The target is a response regulator receiver domain-containing protein from Flavobacteriaceae, and the binder is a 77-residue minibinder.

Target sequence: MTKKSNLISRIILVDDDEDDRDLFAEAFQSLNLKSDFVQFKNGQELLDYIKEIDHSIATLVFLDLNMPIISGMEVLKQLRKTLNINDVFITIYSTSSSQKDVENAYNFGANGYLRKPSNFQHLCKLIYKAIDTVTTNRGNEVAKEEFVLK

Starting binder sequence: SPFDFLSEDELKFRFRMRAIEYYIEQGDEEGFNKYVLNEEAFLEKFEEFKKWAEEKGITATTVDEVKKDAREFLESQ

A model of the two together, with the target as the first chain:
């Protein structure tokens, strides 16, 4: 008999803002999560990396929208051309609260939407909630009312 | 064990998640820093949670039940 693992083995952060990356990394380290942690400062680095990894390893990407050259929304669309919602989990991680961005992210196949919080404790909470949401919904489409994490 | 359907690591993750929510809801920054971010203190609290659940005769079968049990434990502290 084998107990099902519902946890994420690899977390990827893509964000062009060094301060936001540092704060996220600090929260990740403080939470003593057992997953691997990888950071990229632009969307192209993620696109190159994701081609080379084993997709059977449960992976969750926190993806910033407002990046130069290639936006997070374009990265999401490109990833979903070949990787479905169960191949890699993608949570949008953005300062934007616009309904248009939320709806586009949902329609383009993100697993969740997370507005960047104003404090460290809430960042810790939202990292955990993003993991909980994708592991609870594994194999299923995300209900629209659960898509924006709070 | 009242939570046999989860691995130890998953149970720990779910308990920490509920503790995070609890201390934020209470506005208790000191409790957050002491019991969420300090691994030794967290593990002591987690062991207390498991013992409390055994004494209460809890038999959870879903993650939602674990979350409710964890909240009840934290509120009783």
């Amino acid at each position: 008999m084998t107990k099902k693992s519902n946890l994420i083995s690899r977390i990827i952060l893509v964000d062009d803002d060094e301060d936001d990356r540092d704060l996220f990394a600090e929260a990740f380290q403080s939470l003593n999560l057992k997953s691997d942690f990888v950071q990229f400062k632009n969307g192209q680095e993620l696109l190159d990396y994701i081609k080379e990894i084993d997709h059977s390893i449960a992976t969750l990407v926190f993806l910033d929208l407002n990046m130069p050259i290639i936006s997070g929304m374009e990265v999401l669309k490109q990833l979903r051309k070949t990787l479905n919602i169960n191949d890699v989990f993608i949570t949008i991680y953005s300062t934007s609260s616009s309904q248009k961005d939320v709806e586009n992210a949902y329609n383009f196949g993100a697993n969740g939407y997370l507005r960047k919080p104003s404090n460290f404790q809430h960042l810790c909470k939202l990292i955990y909630k993003a993991i909980d949401t994708v592991t609870t919904n594994r194999g299923n489409e995300v209900a629209k009312e659960e898509f924006v994490l709070k | 064990s009242p939570f046999d359907f989860l691995s130890e690591d998953e149970l720990k993750f779910r308990f920490r998640m509920r503790a995070i929510e609890y201390y934020i809801e209470q506005g208790d920054e000191e409790g957050f820093n002491k019991y969420v971010l300090n691994e030794e203190a967290f593990l002591e609290k987690f062991e207390e949670f498991k013992k409390w659940a055994e004494e209460k005769g809890i038999t959870a079968t879903t993650v939602d039940e674990v979350k409710k049990d964890a909240r009840e434990f934290l509120e009783s502290q």

Every structure here is a computer model, and every change in binding is a model's score of those predicted interfaces, not a laboratory measurement.

Would the D4E variant bind the target better or worse than the starting design? Better, by the model's prediction, so E4 is carried forward. Position 4 lies in the loop before the binder's first helix, where D4's backbone hydrogen-bonds to the target's K3. With glutamate there, that bond is no longer steady. The substitution keeps the negative charge and lengthens the side chain, but the contacts don't explain the gain.

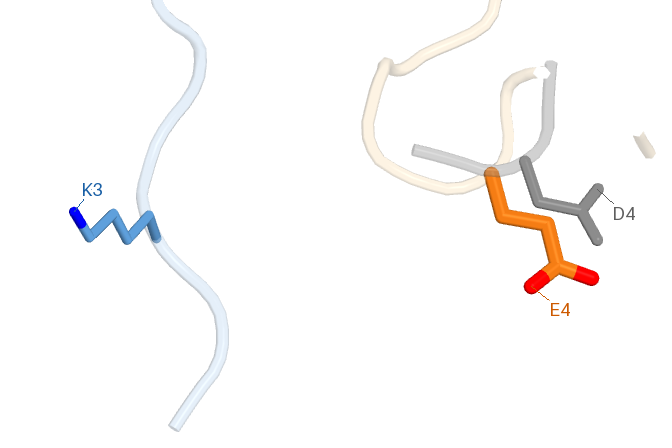
Close-up of D4E near the target's K3, with the old side chain in gray, the new one in orange and the target in blue. In every panel, a dashed line is a polar contact in that particular model; the description keeps to bonds found in a majority of the models.

Suppose someone says that F32Y would impair recognition of the target. Is that true? True: predicted binding is far worse, and F32 stays. This residue, on the binder's second helix, packs against the target's Q121 and C124. Y32 keeps Q121 but loses C124, and the binder's E39 stops packing on the target's N32. New polar contacts from the binder's R14, R18 and K67 don't make up for this. Tyrosine's added hydroxyl probably suits the spot beside C124 poorly.

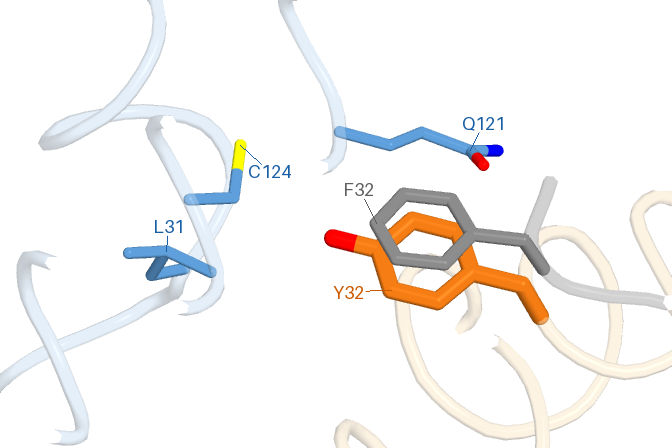
Close-up of F32Y, with the target's L31, Q121 and C124.

Should D9Y be considered a gain-of-binding variant? No, it is predicted to lose binding, and by a large margin, so D9 remains. In the working design this residue, near the start of helix 1, only grazes the target's L7. For Y9 the model settles on no reliable placement, so there are no new contacts to read. The swap trades a small, negatively charged side chain for a bulky aromatic one, which may be hard to accommodate here.

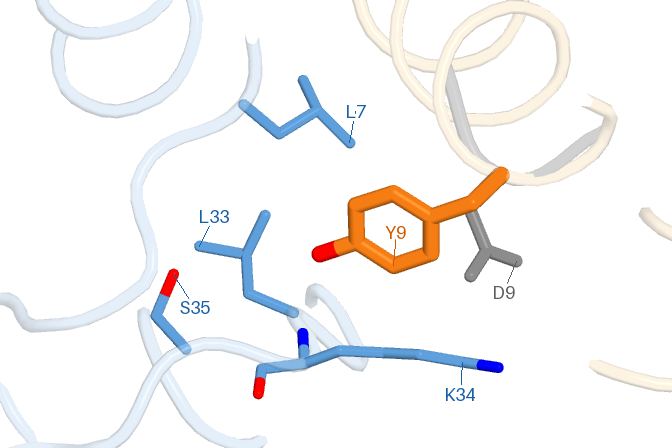
Close-up of D9Y, the variant laid onto the earlier design's pose, with the target's L7, L33, K34 and S35.

Is the binding of the binder to the target lower or higher after F13W? Much lower, as modelled, and the working design keeps F13. That phenylalanine, on helix 1, packs against the target's L7, L33, Y128, I131 and D132. W13 holds all of these but L7 and adds a hydrogen bond to D132. The whole pose shifts, however, and polar contacts from the binder's R14, R16 and K67 disappear. Tryptophan is probably too large for this site.

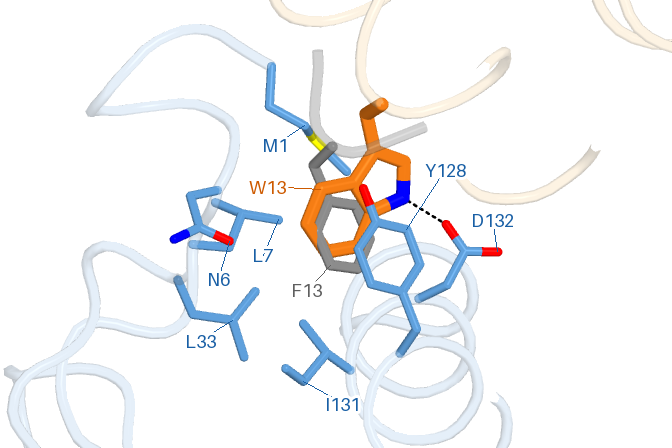
Close-up of F13W, with the target's L7, L33, Y128, I131 and D132 among the residues drawn.

Would the F13L variant bind the target better or worse than the working design? Far worse, the model predicts, and F13 stays again. L13 reaches only Y128 and I131 on the target, giving up L7, L33 and D132. The binder's D9 now packs on L7, but its M17 loses D132. Leucine is smaller than phenylalanine and has no aromatic ring, so it likely fills the site less well.

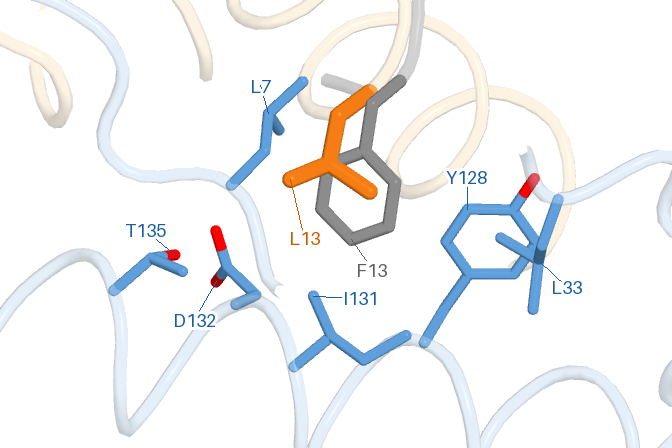
Close-up of F13L, with the target's L7, L33, Y128, I131, D132 and T135.

R16Y + N33H would impair recognition of the target: is this so? It is, with a large predicted loss, and neither substitution is kept. On helix 1, R16 both hydrogen-bonds to and packs on the target's Y128; Y16 packs on L31 and Y128 without the hydrogen bond. On helix 2, position 33 touches Q121 only lightly before and after. The missing hydrogen bond may matter, but the two changes come together, so the loss can't be assigned to either.

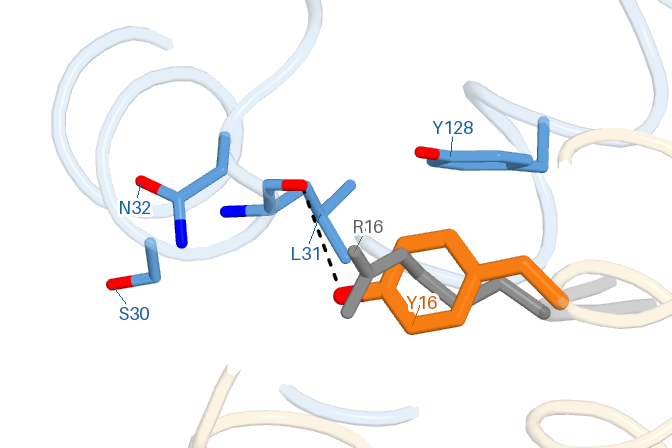
Close-up of R16Y, with the target's S30, L31, N32 and Y128.

Should E21S be considered a gain-of-binding variant? No; a large loss of binding is predicted, and E21 is retained. In the working design this helix 1 glutamate makes just a light contact with the target's K125. The model gives S21 no dependable placement. Serine is shorter and uncharged, so the likeliest cost is a negative charge close to a positively charged lysine.

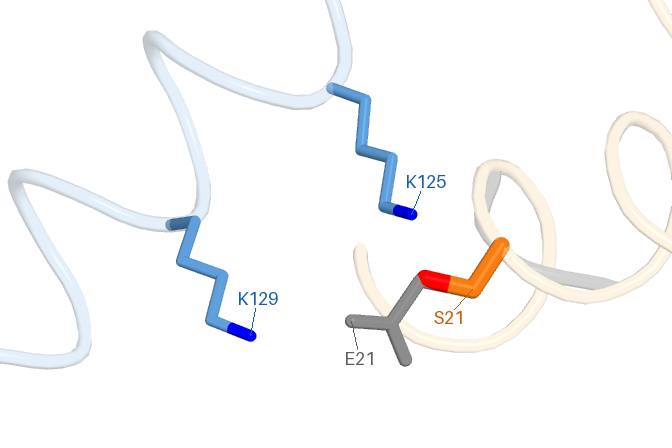
Close-up of E21S, with the target's K125 and K129.

Does F13M leave the binding of the binder to the target lower or higher? Far lower, according to the prediction, so F13 holds its place. M13 still packs on the target's L7 and Y128 but loses L33, I131 and D132. The binder's R14 and R18 pick up polar contacts with T136 and D132, without rescuing the design. Methionine is oily but not aromatic, and it probably can't replace the broad face of a phenylalanine ring.

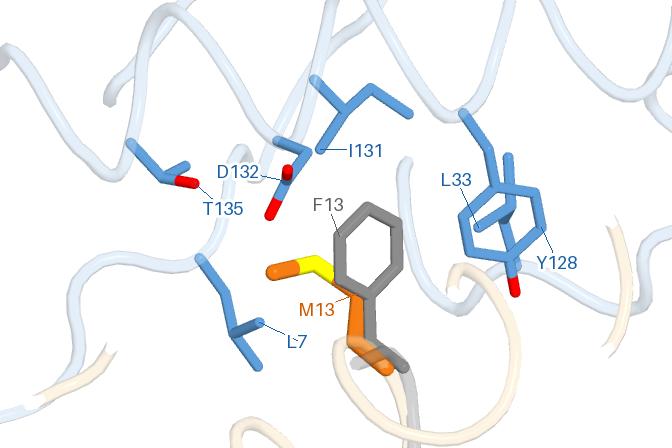
Close-up of F13M, with the target's L7, L33, Y128, I131, D132 and T135.

Would the M17L variant bind the target better or worse than the working design? It is predicted to bind better, and L17 joins E4 in the working design. On helix 1, M17 packs on the target's Y128, K129 and D132. L17 keeps Y128 and D132 and releases K129, which now forms a salt bridge with the binder's E21. That pairing of opposite charges may account for some of the gain.

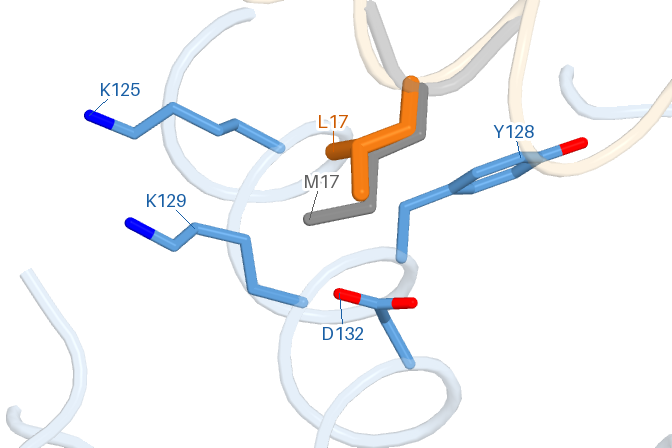
Close-up of M17L, with the target's K125, Y128, K129 and D132.

Is it true that D69E would impair recognition of the target? Not true; predicted recognition stays steady, and D69 is left in place. This residue sits on the binder's fourth helix and has no steady contact with the target, as either aspartate or glutamate. The charge is also unchanged, so a neutral result is unsurprising.

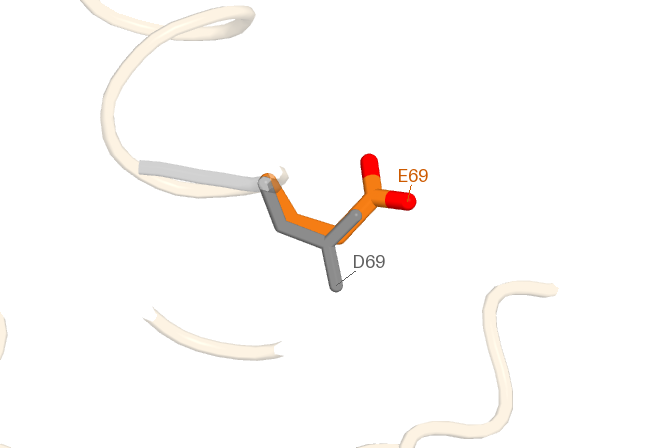
Close-up of D69E, with no target residue near enough to be drawn.

Should F32S be considered a gain-of-binding variant? No, the model expects it to lose much of its binding, and F32 stays. The packing on the target's Q121 and C124 shrinks to a light touch on Q121. The neighboring N33 of the binder gains a hydrogen bond to Q121, which isn't enough. Serine is small and polar, so it probably leaves the greasy contact unfilled.

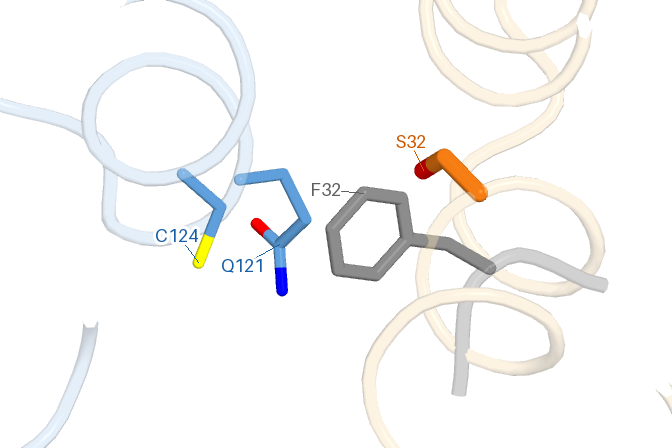
Close-up of F32S, with the target's Q121 and C124.

Is the binding of the binder to the target lower or higher after L17F? Neither; the prediction is essentially the same, and L17 is kept. F17 packs on the target's Y128 and D132, as leucine does, and also on K129. Meanwhile the binder's E21 loses its packing on K125 and its salt bridge with K129. The extra packing and the lost charge pairing may roughly cancel.

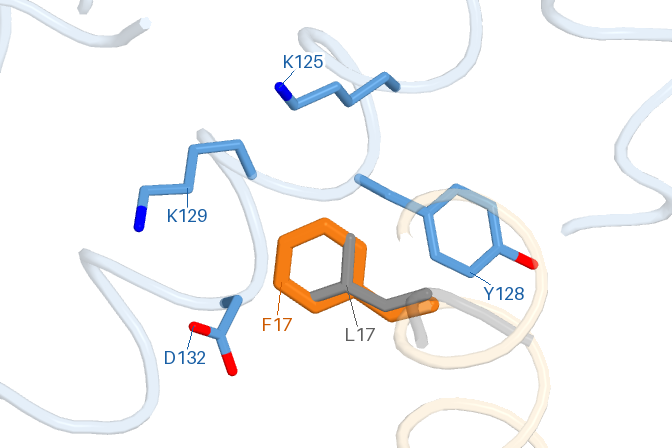
Close-up of L17F, with the target's K125, Y128, K129 and D132.

Would the R14Y variant bind the target better or worse than the working design? Better, in the model's estimate, so Y14 joins E4 and L17. On helix 1, R14 has a salt bridge with the target's D132 and a hydrogen bond to T135. Y14 only brushes both residues, and the binder's E10 stops packing on N6. With contacts lost and none gained, the interface doesn't explain this improvement.

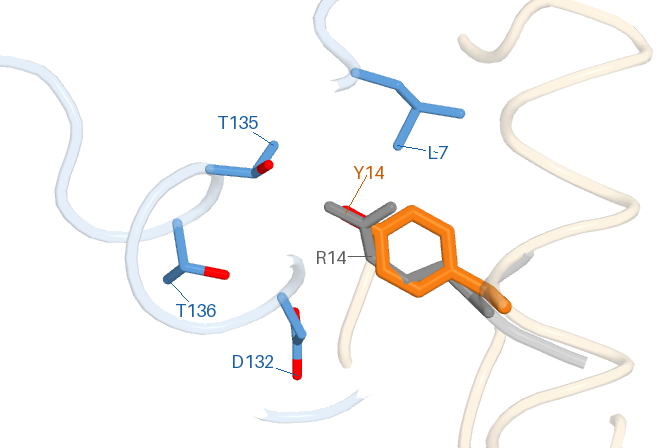
Close-up of R14Y, with the target's L7, D132, T135 and T136.

Someone claims that S7P would impair recognition of the target. True? Not true; the computed binding holds about level, and S7 remains. In the loop before helix 1, S7 packs on the target's K3, and P7 packs on both K3 and S5. The binder's D9 gains a hydrogen bond to S5 and E10 packs on N6. These added contacts bring no predicted benefit.

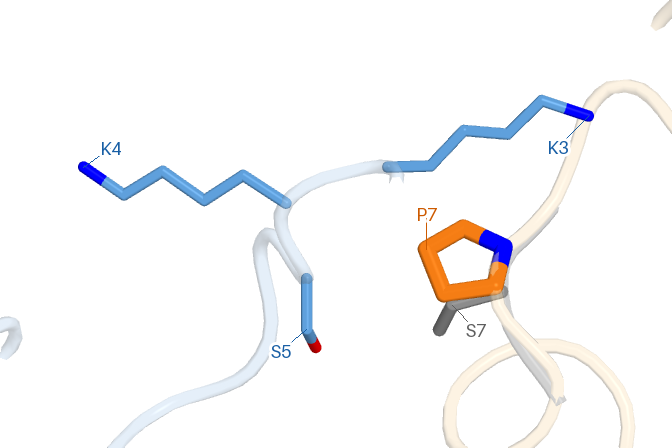
Close-up of S7P, with the target's K3, K4 and S5.

Should F32E be considered a gain-of-binding variant? No, it is predicted to bind far less well, and F32 survives another round. E32 has no steady contact with the target, and the pose shifts. The binder's F13 leaves L33 and Y128 for I8 and T135, R16 moves onto L33, and E10 lets go of S5. A charged side chain is probably a poor replacement for an oily ring beside C124.

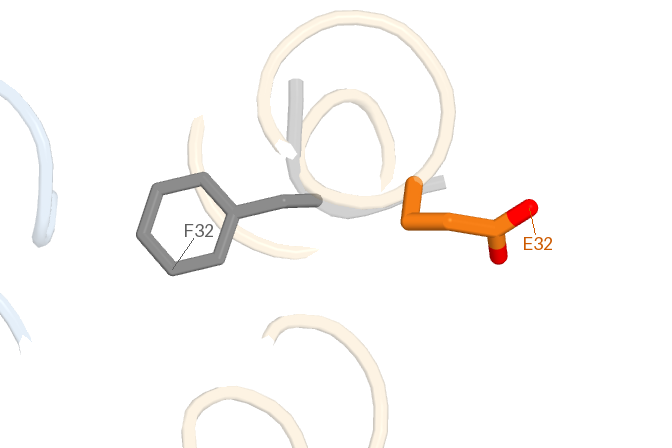
Close-up of F32E, the old binder laid onto the new pose, with no target residue near enough to be drawn.

Is the binding of the binder to the target lower or higher after S7A + R18M? Higher, by prediction, and both substitutions enter the working design. A7 packs on the target's K3 and S5, where S7 packs on K3 alone, and the binder's D9 gains a hydrogen bond to S5. Position 18, on helix 1, has no steady target contact either way. The pair is scored together, so neither change can claim the gain.

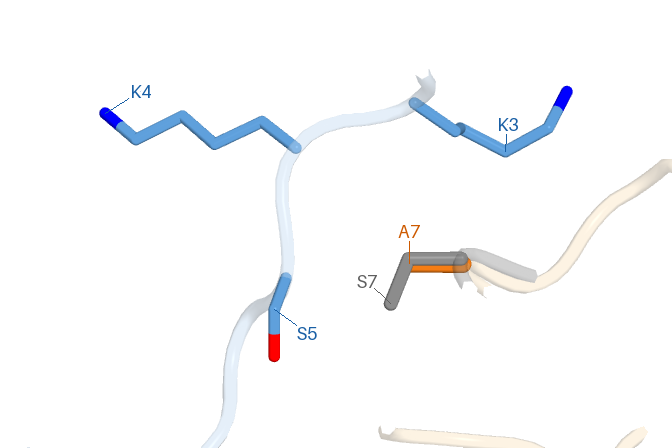
Close-up of S7A, with the target's K3, K4 and S5.

Would the A7P variant bind the target better or worse than the working design? Neither; the two are predicted to be about the same, and A7 stays. P7 packs on the target's K3 and S5 just as alanine does, and the binder's E10 adds packing on N6. Both side chains are small and nonpolar, which fits the near-tie.

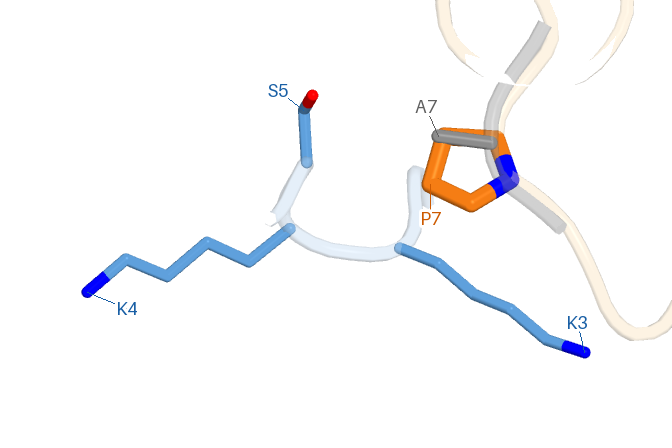
Close-up of A7P, with the target's K3, K4 and S5.

D9V + F13Y would impair recognition of the target. True? True, and the predicted impairment is large, so D9 and F13 both stay. V9 loses the hydrogen bond to the target's S5 and only skims S5, L7 and K34. Y13 keeps L7, L33, Y128 and I131, and its side chain hydrogen-bonds to the backbone of Y128 and D132. The binder's A7 also loses S5. Valine can't replace aspartate's charge, but the joint test doesn't show which substitution does the damage.

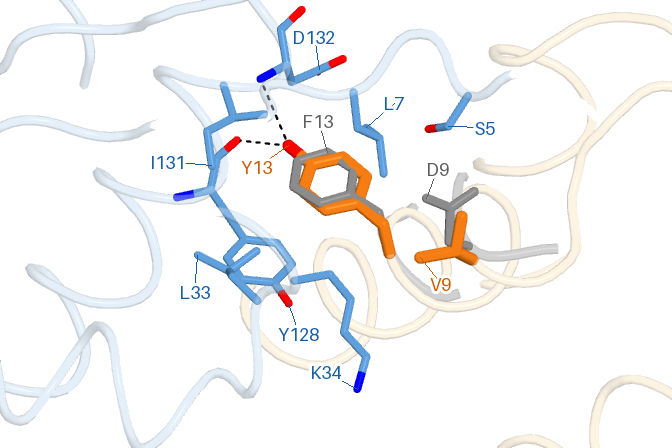
Close-up of D9V + F13Y, with the target's S5, L7, L33, K34, Y128, I131 and D132.

The best design overall is therefore the starting sequence with D4E + S7A + R14Y + M17L + R18M, and it is predicted to bind far better than the start.

Final binder sequence: SPFEFLAEDELKFYFRLMAIEYYIEQGDEEGFNKYVLNEEAFLEKFEEFKKWAEEKGITATTVDEVKKDAREFLESQ

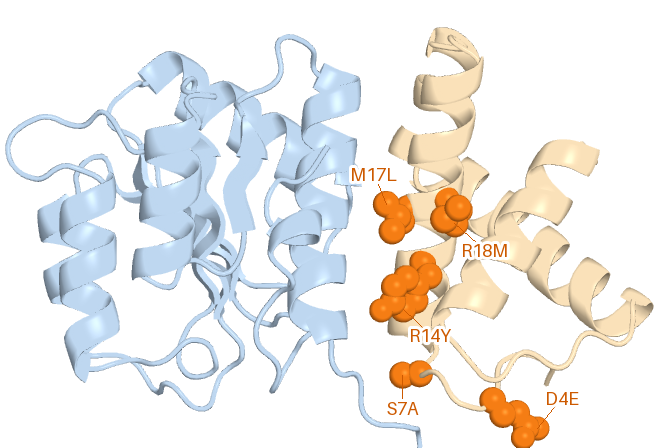
The whole final complex, with the target in pale blue, the binder in pale orange and the side chains that differ from the start as orange spheres.

What does this target want from a binder? The predictions favor two phenylalanines above all. F13 sits among the target's L7, L33, Y128, I131 and D132, and tryptophan, leucine and methionine each fail there; tyrosine fails too, though only tested alongside D9V. F32 sits on Q121 and C124, and tyrosine, serine and glutamate all fail. Both positions call for an oily aromatic ring of phenylalanine's size, without added polarity.

Around them, charge matters. E21 is best left acidic, facing K125 and K129. D9 is best left as aspartate near S5, since tyrosine does badly and valine does badly in company with F13Y. R16, which hydrogen-bonds to Y128, is worth keeping, though its only test is shared with N33H.

Other positions are more forgiving. Position 17 favors an oily side chain, with leucine ahead of methionine and level with phenylalanine. At position 7, proline merely matches serine or alanine, and alanine's gain is shared with R18M. E4 and Y14 are favored for reasons the contacts don't reveal. I20, I24, L37, E39 and K67 also touch the target in the final model but are never varied, so their importance remains untested. Finally, more contacts don't guarantee better predicted binding: S7P adds several and gains nothing, while R14Y loses several and improves.